The target is a BFN domain-containing protein from Propionibacterium.

Target sequence: MAEVEVVGIRVLEDNDQPVMVLRVVGSTRYLPVWVDTVSAAALMSVVGGELEGPALTFDLFSKLLSRLGDPALSGRITGWDDGVYSAELVVDGEPIAARVSDIAALAFVRGFTITCPDELVAQLGVEAFEEDKDVVEEFKSFLDHVDPDDFEK

Starting minibinder: SRFLYIHDELVKRAVKIKRKGGDADAFIYKAFDFLMEKLGFTEKESEEILSIVREGKYSSYYDMVERFFDLVDEQLRRNQ

Computed backbone of the complex, before any changes:
Amino acid sequence: MAEVEVVGIRVLEDNDQPVMVLRVVGSTRYLPVWVDTVSAAALMSVVGGELEGPALTFDLFSKLLSRLGDPALSGRITGWDDGVYSAELVVDGEPIAARVSDIAALAFVRGFTITCPDELVAQLGVEAFEEDKDVVEEFKSFLDHVDPDDFEK
Amino acid sequence: SRFLYIHDELVKRAVKIKRKGGDADAFIYKAFDFLMEKLGFTEKESEEILSIVREGKYSSYYDMVERFFDLVDEQLRRNQ
């Protein structure tokens, strides 16, 4: 089992259908996930950090989960068939079938882990596009040394 | 773009700081300064880019960071 996390949304020039990008944690591999336009807009609002507007749906879900007892959450990708991922949100050990994009958005807000079978990562994963390795490595070092508490309140 | 990893990490970290009630702008501008220093930009070049970013109107951190990297890419082409 590998861990994955949502890192962004892309719109490819030759295809108007949006792609949610999941990164395999601790690696240079990514899982592209085709999503519908409505799901992409909701996900972009969450992961892109919308600056204005009313509270987002996933923020409401997160607040409700806290008020209802703060259950243990995890996400699980369970399969792939003809371009469609199967996934489950696990709530206090009980699975709920859900879209992978909704699980990813909630995990972004709540911080829980999403797992993916190693065989799906091997089958569907792609290597990262080449970037300036020196700058990326220095930026990773910057992030490792930045204390999130320095930016609180 | 040559900065896709960095772009995604900046946005992710800023949004998570904002959600915890933190100062996401302080984080973003600190990261912008770091990146421009490592890319070898002069102080004048860096201040020009930051001035343009600050003047912009953005609906999201994603749009703000995208604008920054557009300006960085343009400056890198000028410096070649």

Every structure and binding outcome here is a computed prediction, and none has been measured.

We begin with R13→M/F41→V in the binder, and computed binding goes down sharply. R13 rests against the target's L143, while F41 has no stable partner on the target. The variant cannot be placed reliably, so we can't tell which replacement is responsible. The starting design remains our baseline.

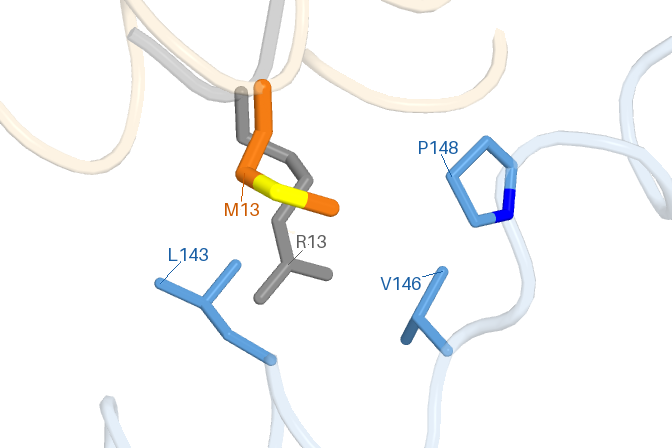
R13→M near target L143, V146 and P148, with the old side chain gray, the new one orange and target residues blue. These views use one predicted model apiece and draw its polar contacts as dashes; only those that persist from model to model count as bonds in the text.

Next, L4→E/K12→R/V15→R/Y61→H sends computed binding far down. In the baseline, K12 forms a salt bridge with target E5, both K12 and V15 lean on target F108, and Y61 lies against target G49 and L51. A long, charged arginine may fit poorly in valine's snug spot, but without a trustworthy pose that is a guess.

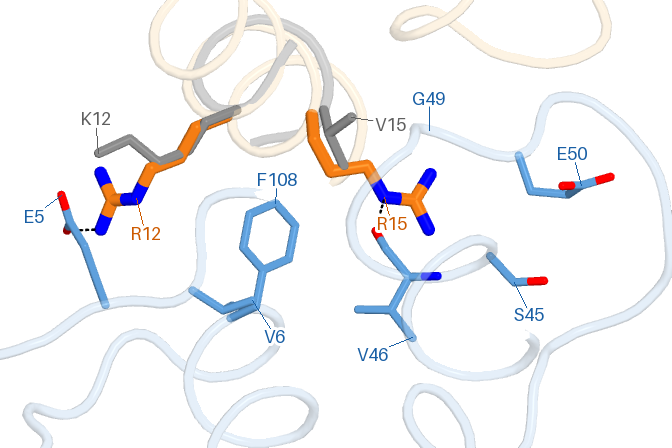
V15→R and K12→R with target E5, V6, G49 and F108.

With R2→K/G21→E/D23→I/Y61→N, computed binding again goes down steeply. R2 pairs with target D132, and D23 and Y61 hydrogen-bond to the target's backbone through their own. Such bonds can survive a new side chain in principle, but asparagine offers much less surface than tyrosine. The pose is too uncertain to show what is lost.

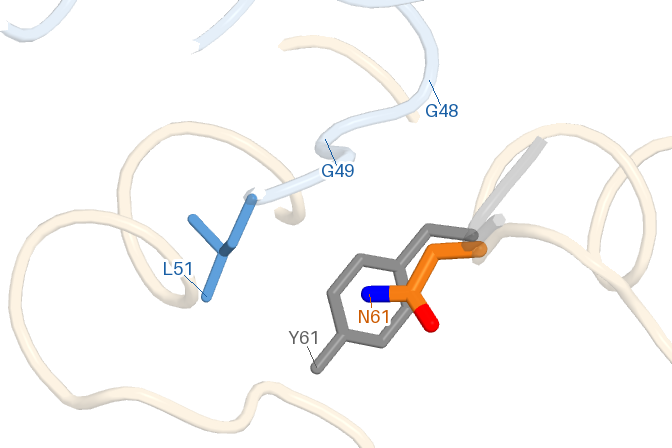
Y61→N beside target G48, G49 and L51.

The step R13→M/M64→L brings a large drop in computed binding, with no dependable pose. M64, in the binder's fourth helix, makes no lasting target contact. Methionine seems chemically reasonable beside the target's L143, so the contacts leave this result unexplained.

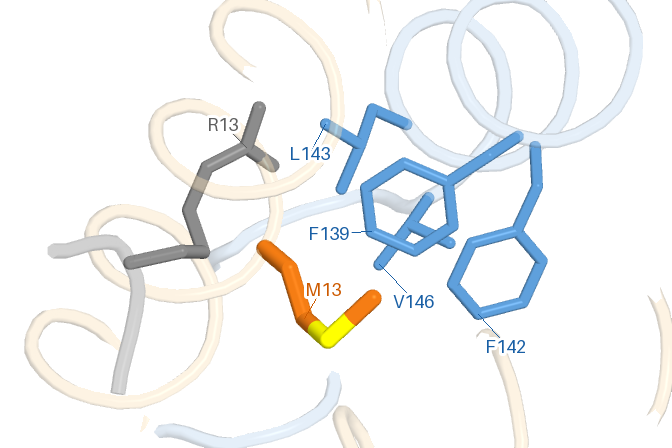
R13→M laid onto the baseline pose, near target F139, F142, L143 and V146.

Now take I6→K/D8→F/E9→M/S59→F: computed binding goes down a long way. I6 sits among target V135, V136 and F139, while D8 and E9 form salt bridges with target R10 and R23. We get no clear pose, but putting a charge into a greasy patch while removing the acids that face those arginines is plausibly costly.

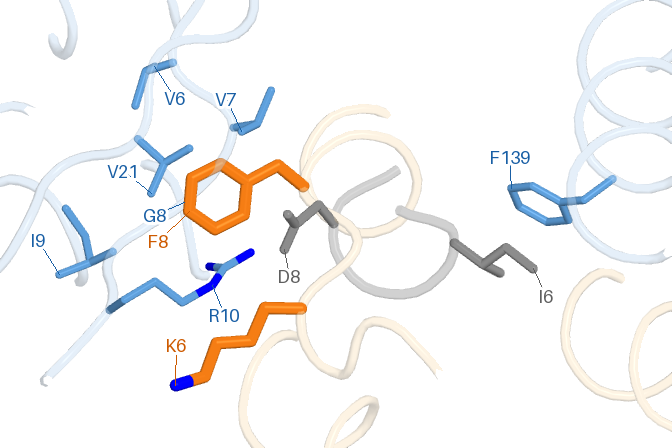
D8→F and I6→K laid onto the baseline pose, with target V7, R10, V21 and F139.

For F3→L/V15→L, computed binding goes down heavily, and the binder's placement becomes uncertain. F3 only grazes target E131 and V135, whereas V15 fits against target G49 and F108. Both replacements stay hydrophobic, so size or shape may matter here.

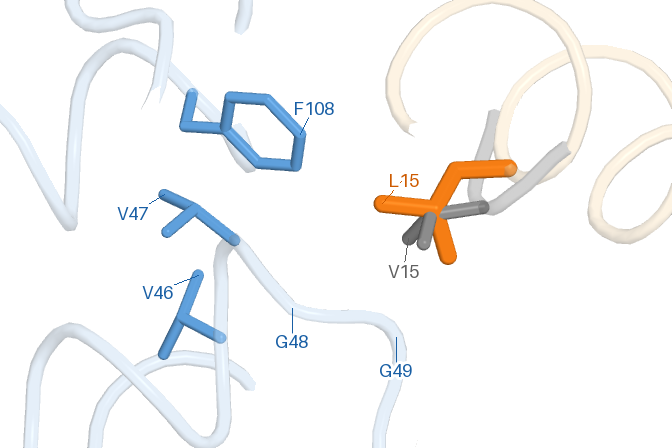
V15→L among target V46, V47, G48, G49 and F108.

At the same positions, F3→K/V15→M also takes computed binding far down and leaves no reliable pose. Arginine, leucine and methionine are all longer than valine, which suggests little room beside the target's F108. None is tested alone, though.

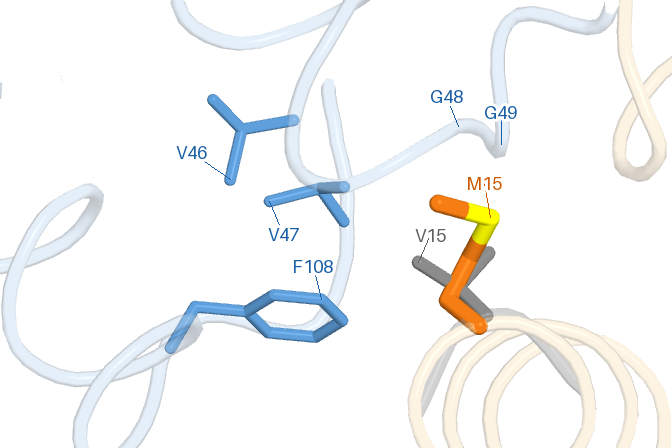
V15→M among target V46, V47, G48, G49 and F108.

Moving toward the second helix, G22→R/A26→L/F27→M/A31→K makes computed binding go down sharply. A26 and F27 meet target F151, F27 also reaches target L143, and A31 touches target F142. The new arrangement is unresolved, but losing a ring and adding bulk and charge could disturb this nonpolar face.

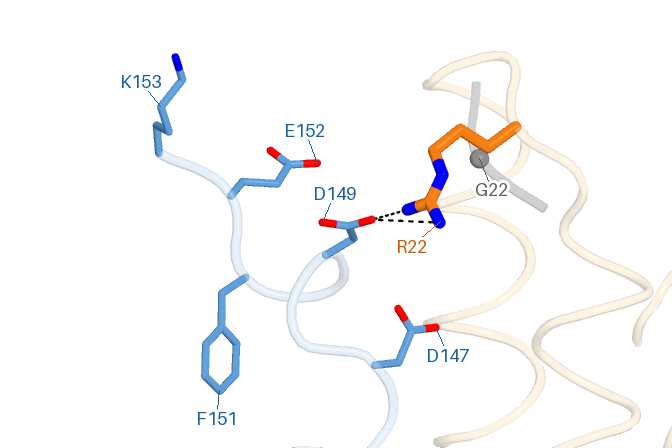
G22→R near target D147, D149, F151, E152 and K153.

The pair K30→L/Y61→L yields a steep fall in computed binding and no credible pose. K30 lies along target F142, and Y61 covers target G49 and L51. Histidine, asparagine and leucine at 61 all appear in much weaker predictions, hinting that tyrosine's broad ring is useful, though other replacements always accompany them.

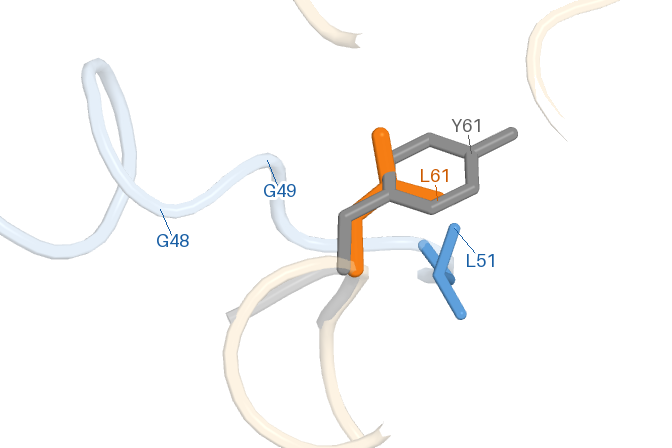
Y61→L laid onto the baseline pose, beside target G48, G49 and L51.

At the binder's N-terminus, S1→K/F3→K makes computed binding go down. Both original residues brush target E131, and F3 also skims target V135. Lysines might seem suited to this acidic loop, yet the binder no longer settles convincingly. Such light contacts don't explain why.

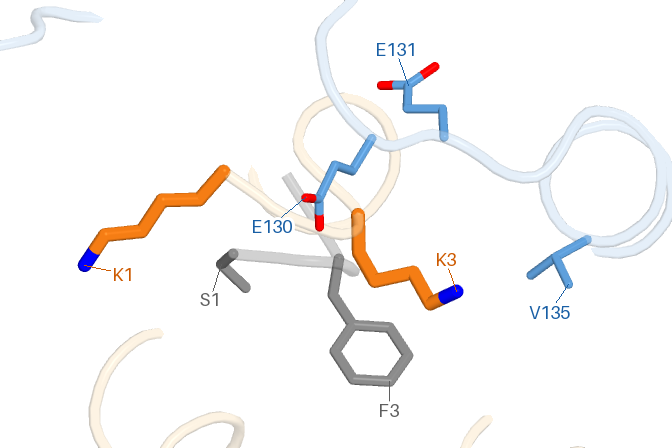
F3→K and S1→K near target E130, E131 and V135.

Computed binding also goes down with R2→F/A26→Q, and here we can read the new contacts. Q26 still touches target F151, as alanine does. F2, however, cannot keep arginine's salt bridge to target D132 and merely brushes target E131. That lost pairing is a plausible cause.

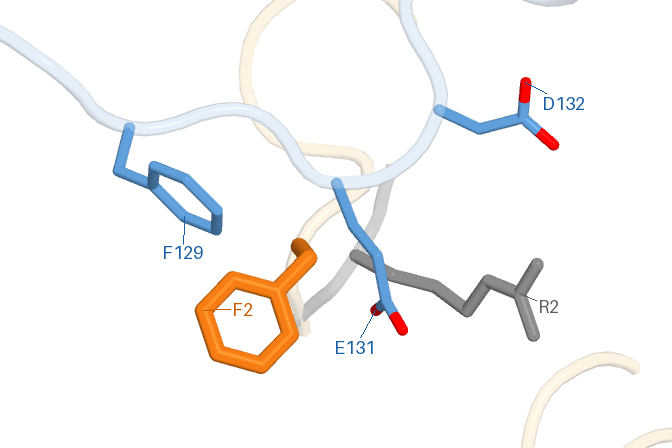
R2→F with target F129, E131 and D132.

We try S1→D/E9→D/L10→V/V11→L, and computed binding goes down. D9 keeps the salt bridge to target R23, while V10 and L11 retain contact with target F139 and G48, respectively. Elsewhere, binder R13 gains a salt bridge to target D144, but R2 loses target D132 and I6 loses target V135. The losses may outweigh the gains, and we can't single out a replacement.

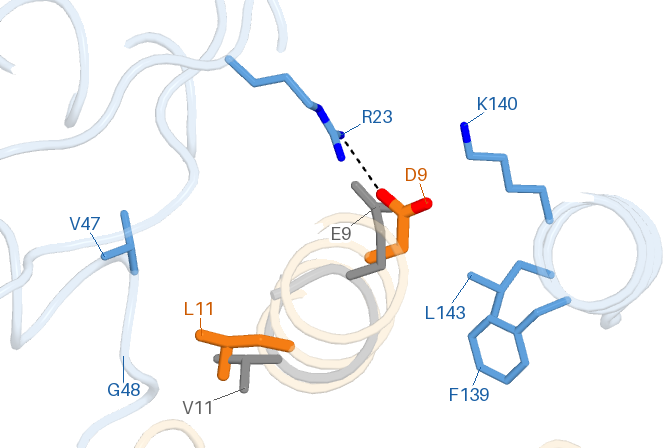
E9→D and V11→L with target R23, V47, G48, F139 and L143.

With R13→E/I17→S/A31→L/S60→T, computed binding goes down greatly. In the baseline, R13, I17 and A31 touch the target's L143, F151 and F142, and S60 skirts its G48–L51 stretch. An acid and a small polar residue seem poor partners for that hydrophobic surface, although no firm pose confirms it.

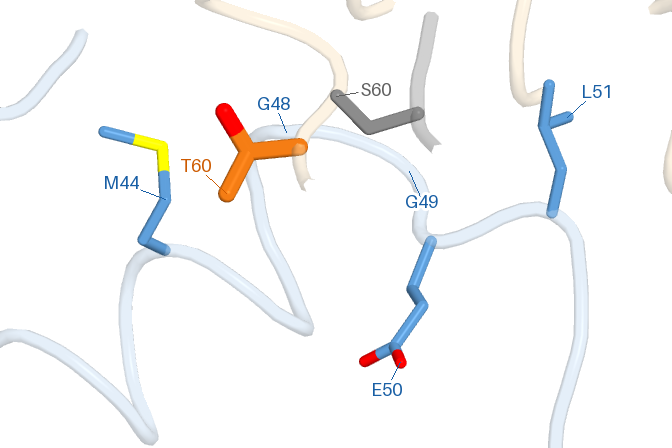
S60→T laid onto the baseline pose, near target M44, G48, G49, E50 and L51.

Then comes L10→M/R13→M, and computed binding goes up. M10 keeps leucine's contact with target F139, and M13 extends from target L143 to V146. Binder F27 gains target F142, and A31 picks up target F139 as L35 lets it go. Flexible, nonpolar methionines probably let these helices nest together better. Since R13→M also appears in two sharply weaker predictions, its value seems to depend on its company. Both replacements enter the baseline.

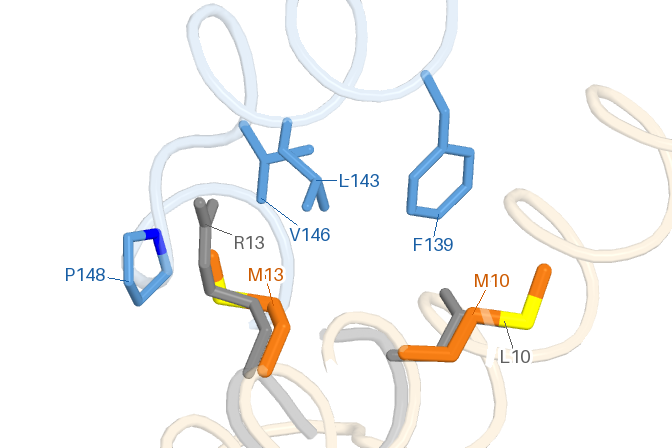
R13→M and L10→M with target F139, L143, V146 and P148.

After L4→Y/S59→K, computed binding stays about level. Y4 just grazes target R10, as leucine does in the current baseline, and K59 preserves the backbone hydrogen bond to target L51, which needs no particular side chain. Binder L39 gains contact with target V135, without evident benefit. We keep neither replacement.

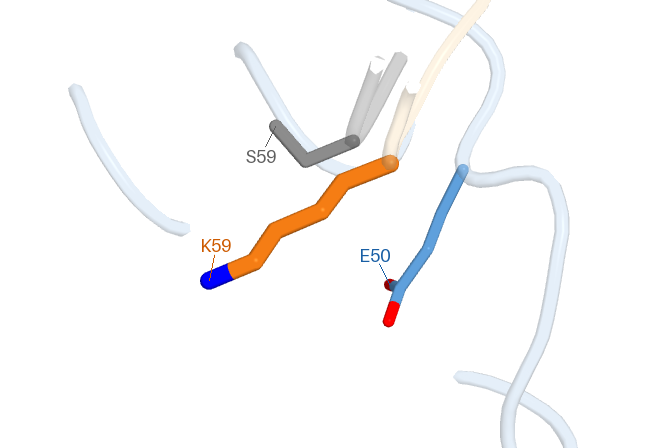
S59→K beside target E50.

The step L4→G/E9→D/D25→Y/D63→E makes computed binding go up. The shorter D9 holds the salt bridge to target R23 and is no longer close to the like charge of target E5. G4 and Y25 touch the target only lightly, and E63 has no steady contact.

The binder's N-terminus also rearranges. R2 forms backbone hydrogen bonds with target E131 and D132, F3 settles against D132, and Y5 leaves target R23, V136 and K140. Glycine's flexibility may permit this shift. All four replacements join the baseline.

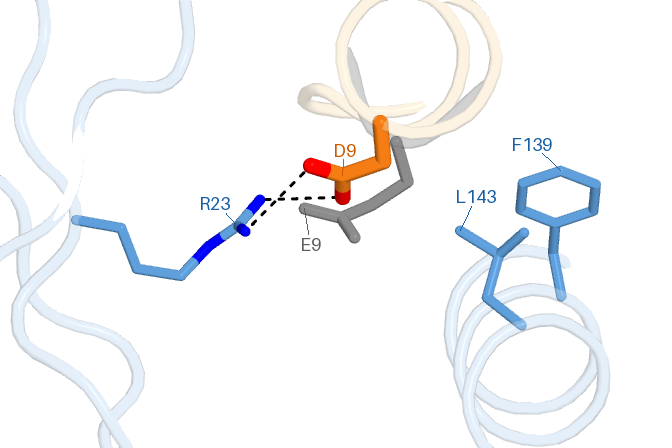
E9→D with target R23, F139 and L143.

Under G4→L/D9→E, computed binding goes down. L4 now presses on target R10, E9 again approaches target E5, and binder Y5 returns to its earlier partners. R2's backbone bonds and F3's contact with target D132 disappear. Because Y25 and E63 are still present, this reversal points to G4, D9 or both as contributing to the previous gain. The baseline keeps both.

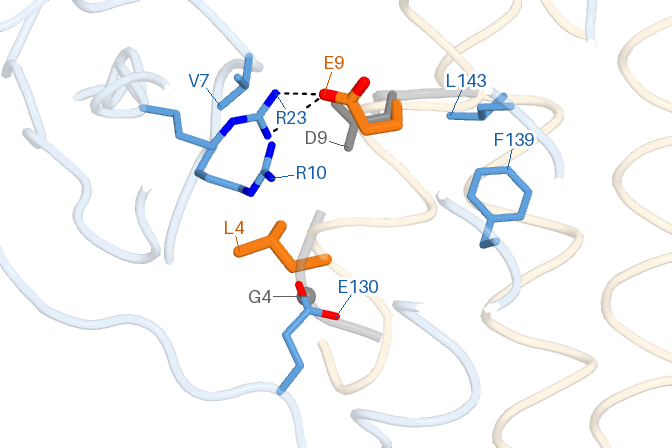
D9→E and G4→L with target V7, R10, R23, E130, F139 and L143.

Y5→Q/F34→Q sends computed binding far down. Y5 nestles against target V7, R10, V21 and Y30, whereas Q5 moves to target E130 and K140, hydrogen-bonding to the latter. F34 spans target E138, F139 and F142, but Q34 keeps only F142. R2's backbone bonds vanish too. The new polar contacts apparently cannot make up for the rings, though we can't apportion the loss.

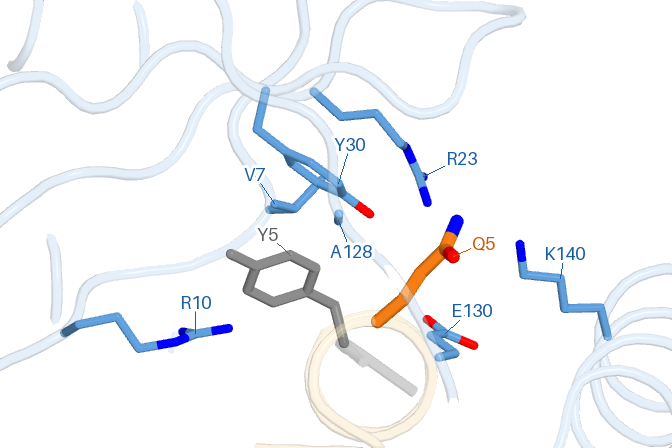
Y5→Q with target V7, R10, R23, Y30, E130 and K140.

The best design overall therefore carries L4→G/E9→D/L10→M/R13→M/D25→Y/D63→E. Its computed binding is far above the start's, and its interface is predicted with confidence.

Final sequence: SRFGYIHDDMVKMAVKIKRKGGDAYAFIYKAFDFLMEKLGFTEKESEEILSIVREGKYSSYYEMVERFFDLVDEQLRRNQ

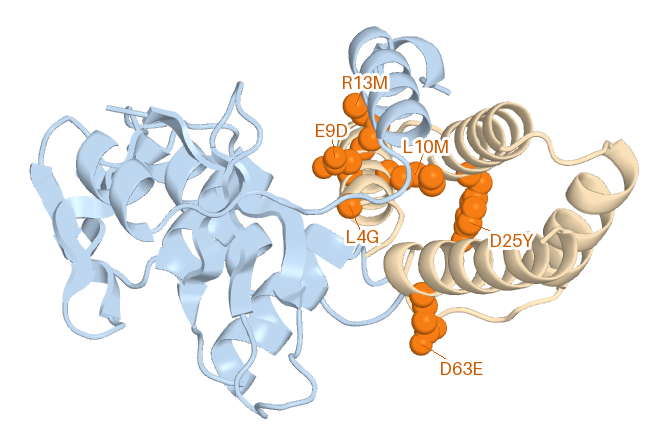
The final complex, with the target pale blue, the binder pale orange and side chains that differ from the start as orange spheres.

So what does this target want? The predictions favor a broad nonpolar face against its F139, F142, L143, V146 and F151. The binder supplies this with I6, M10, M13 and I17, the rings of F27 and F34, and small alanines at 26 and 31. They also favor aromatic residues at binder 5, against target V7, V21 and Y30, and at 61 and 62, along target M44 and G48–L51, with a compact valine at 15 beside target F108.

Around these, the modelled interface matches charges: binder D8 and D9 meet target R10 and R23, while binder R19 and K38 meet target D59 and E138. Glycine at 4 together with aspartate at 9 is favored, and goes with backbone bonding to the target's E131–D132 loop.

The predictions argue against giving up those rings, lengthening residue 15, or introducing charge at 6 or 31. Because every step combines replacements, treat these as preferences of the whole design, with each position depending on its neighbours.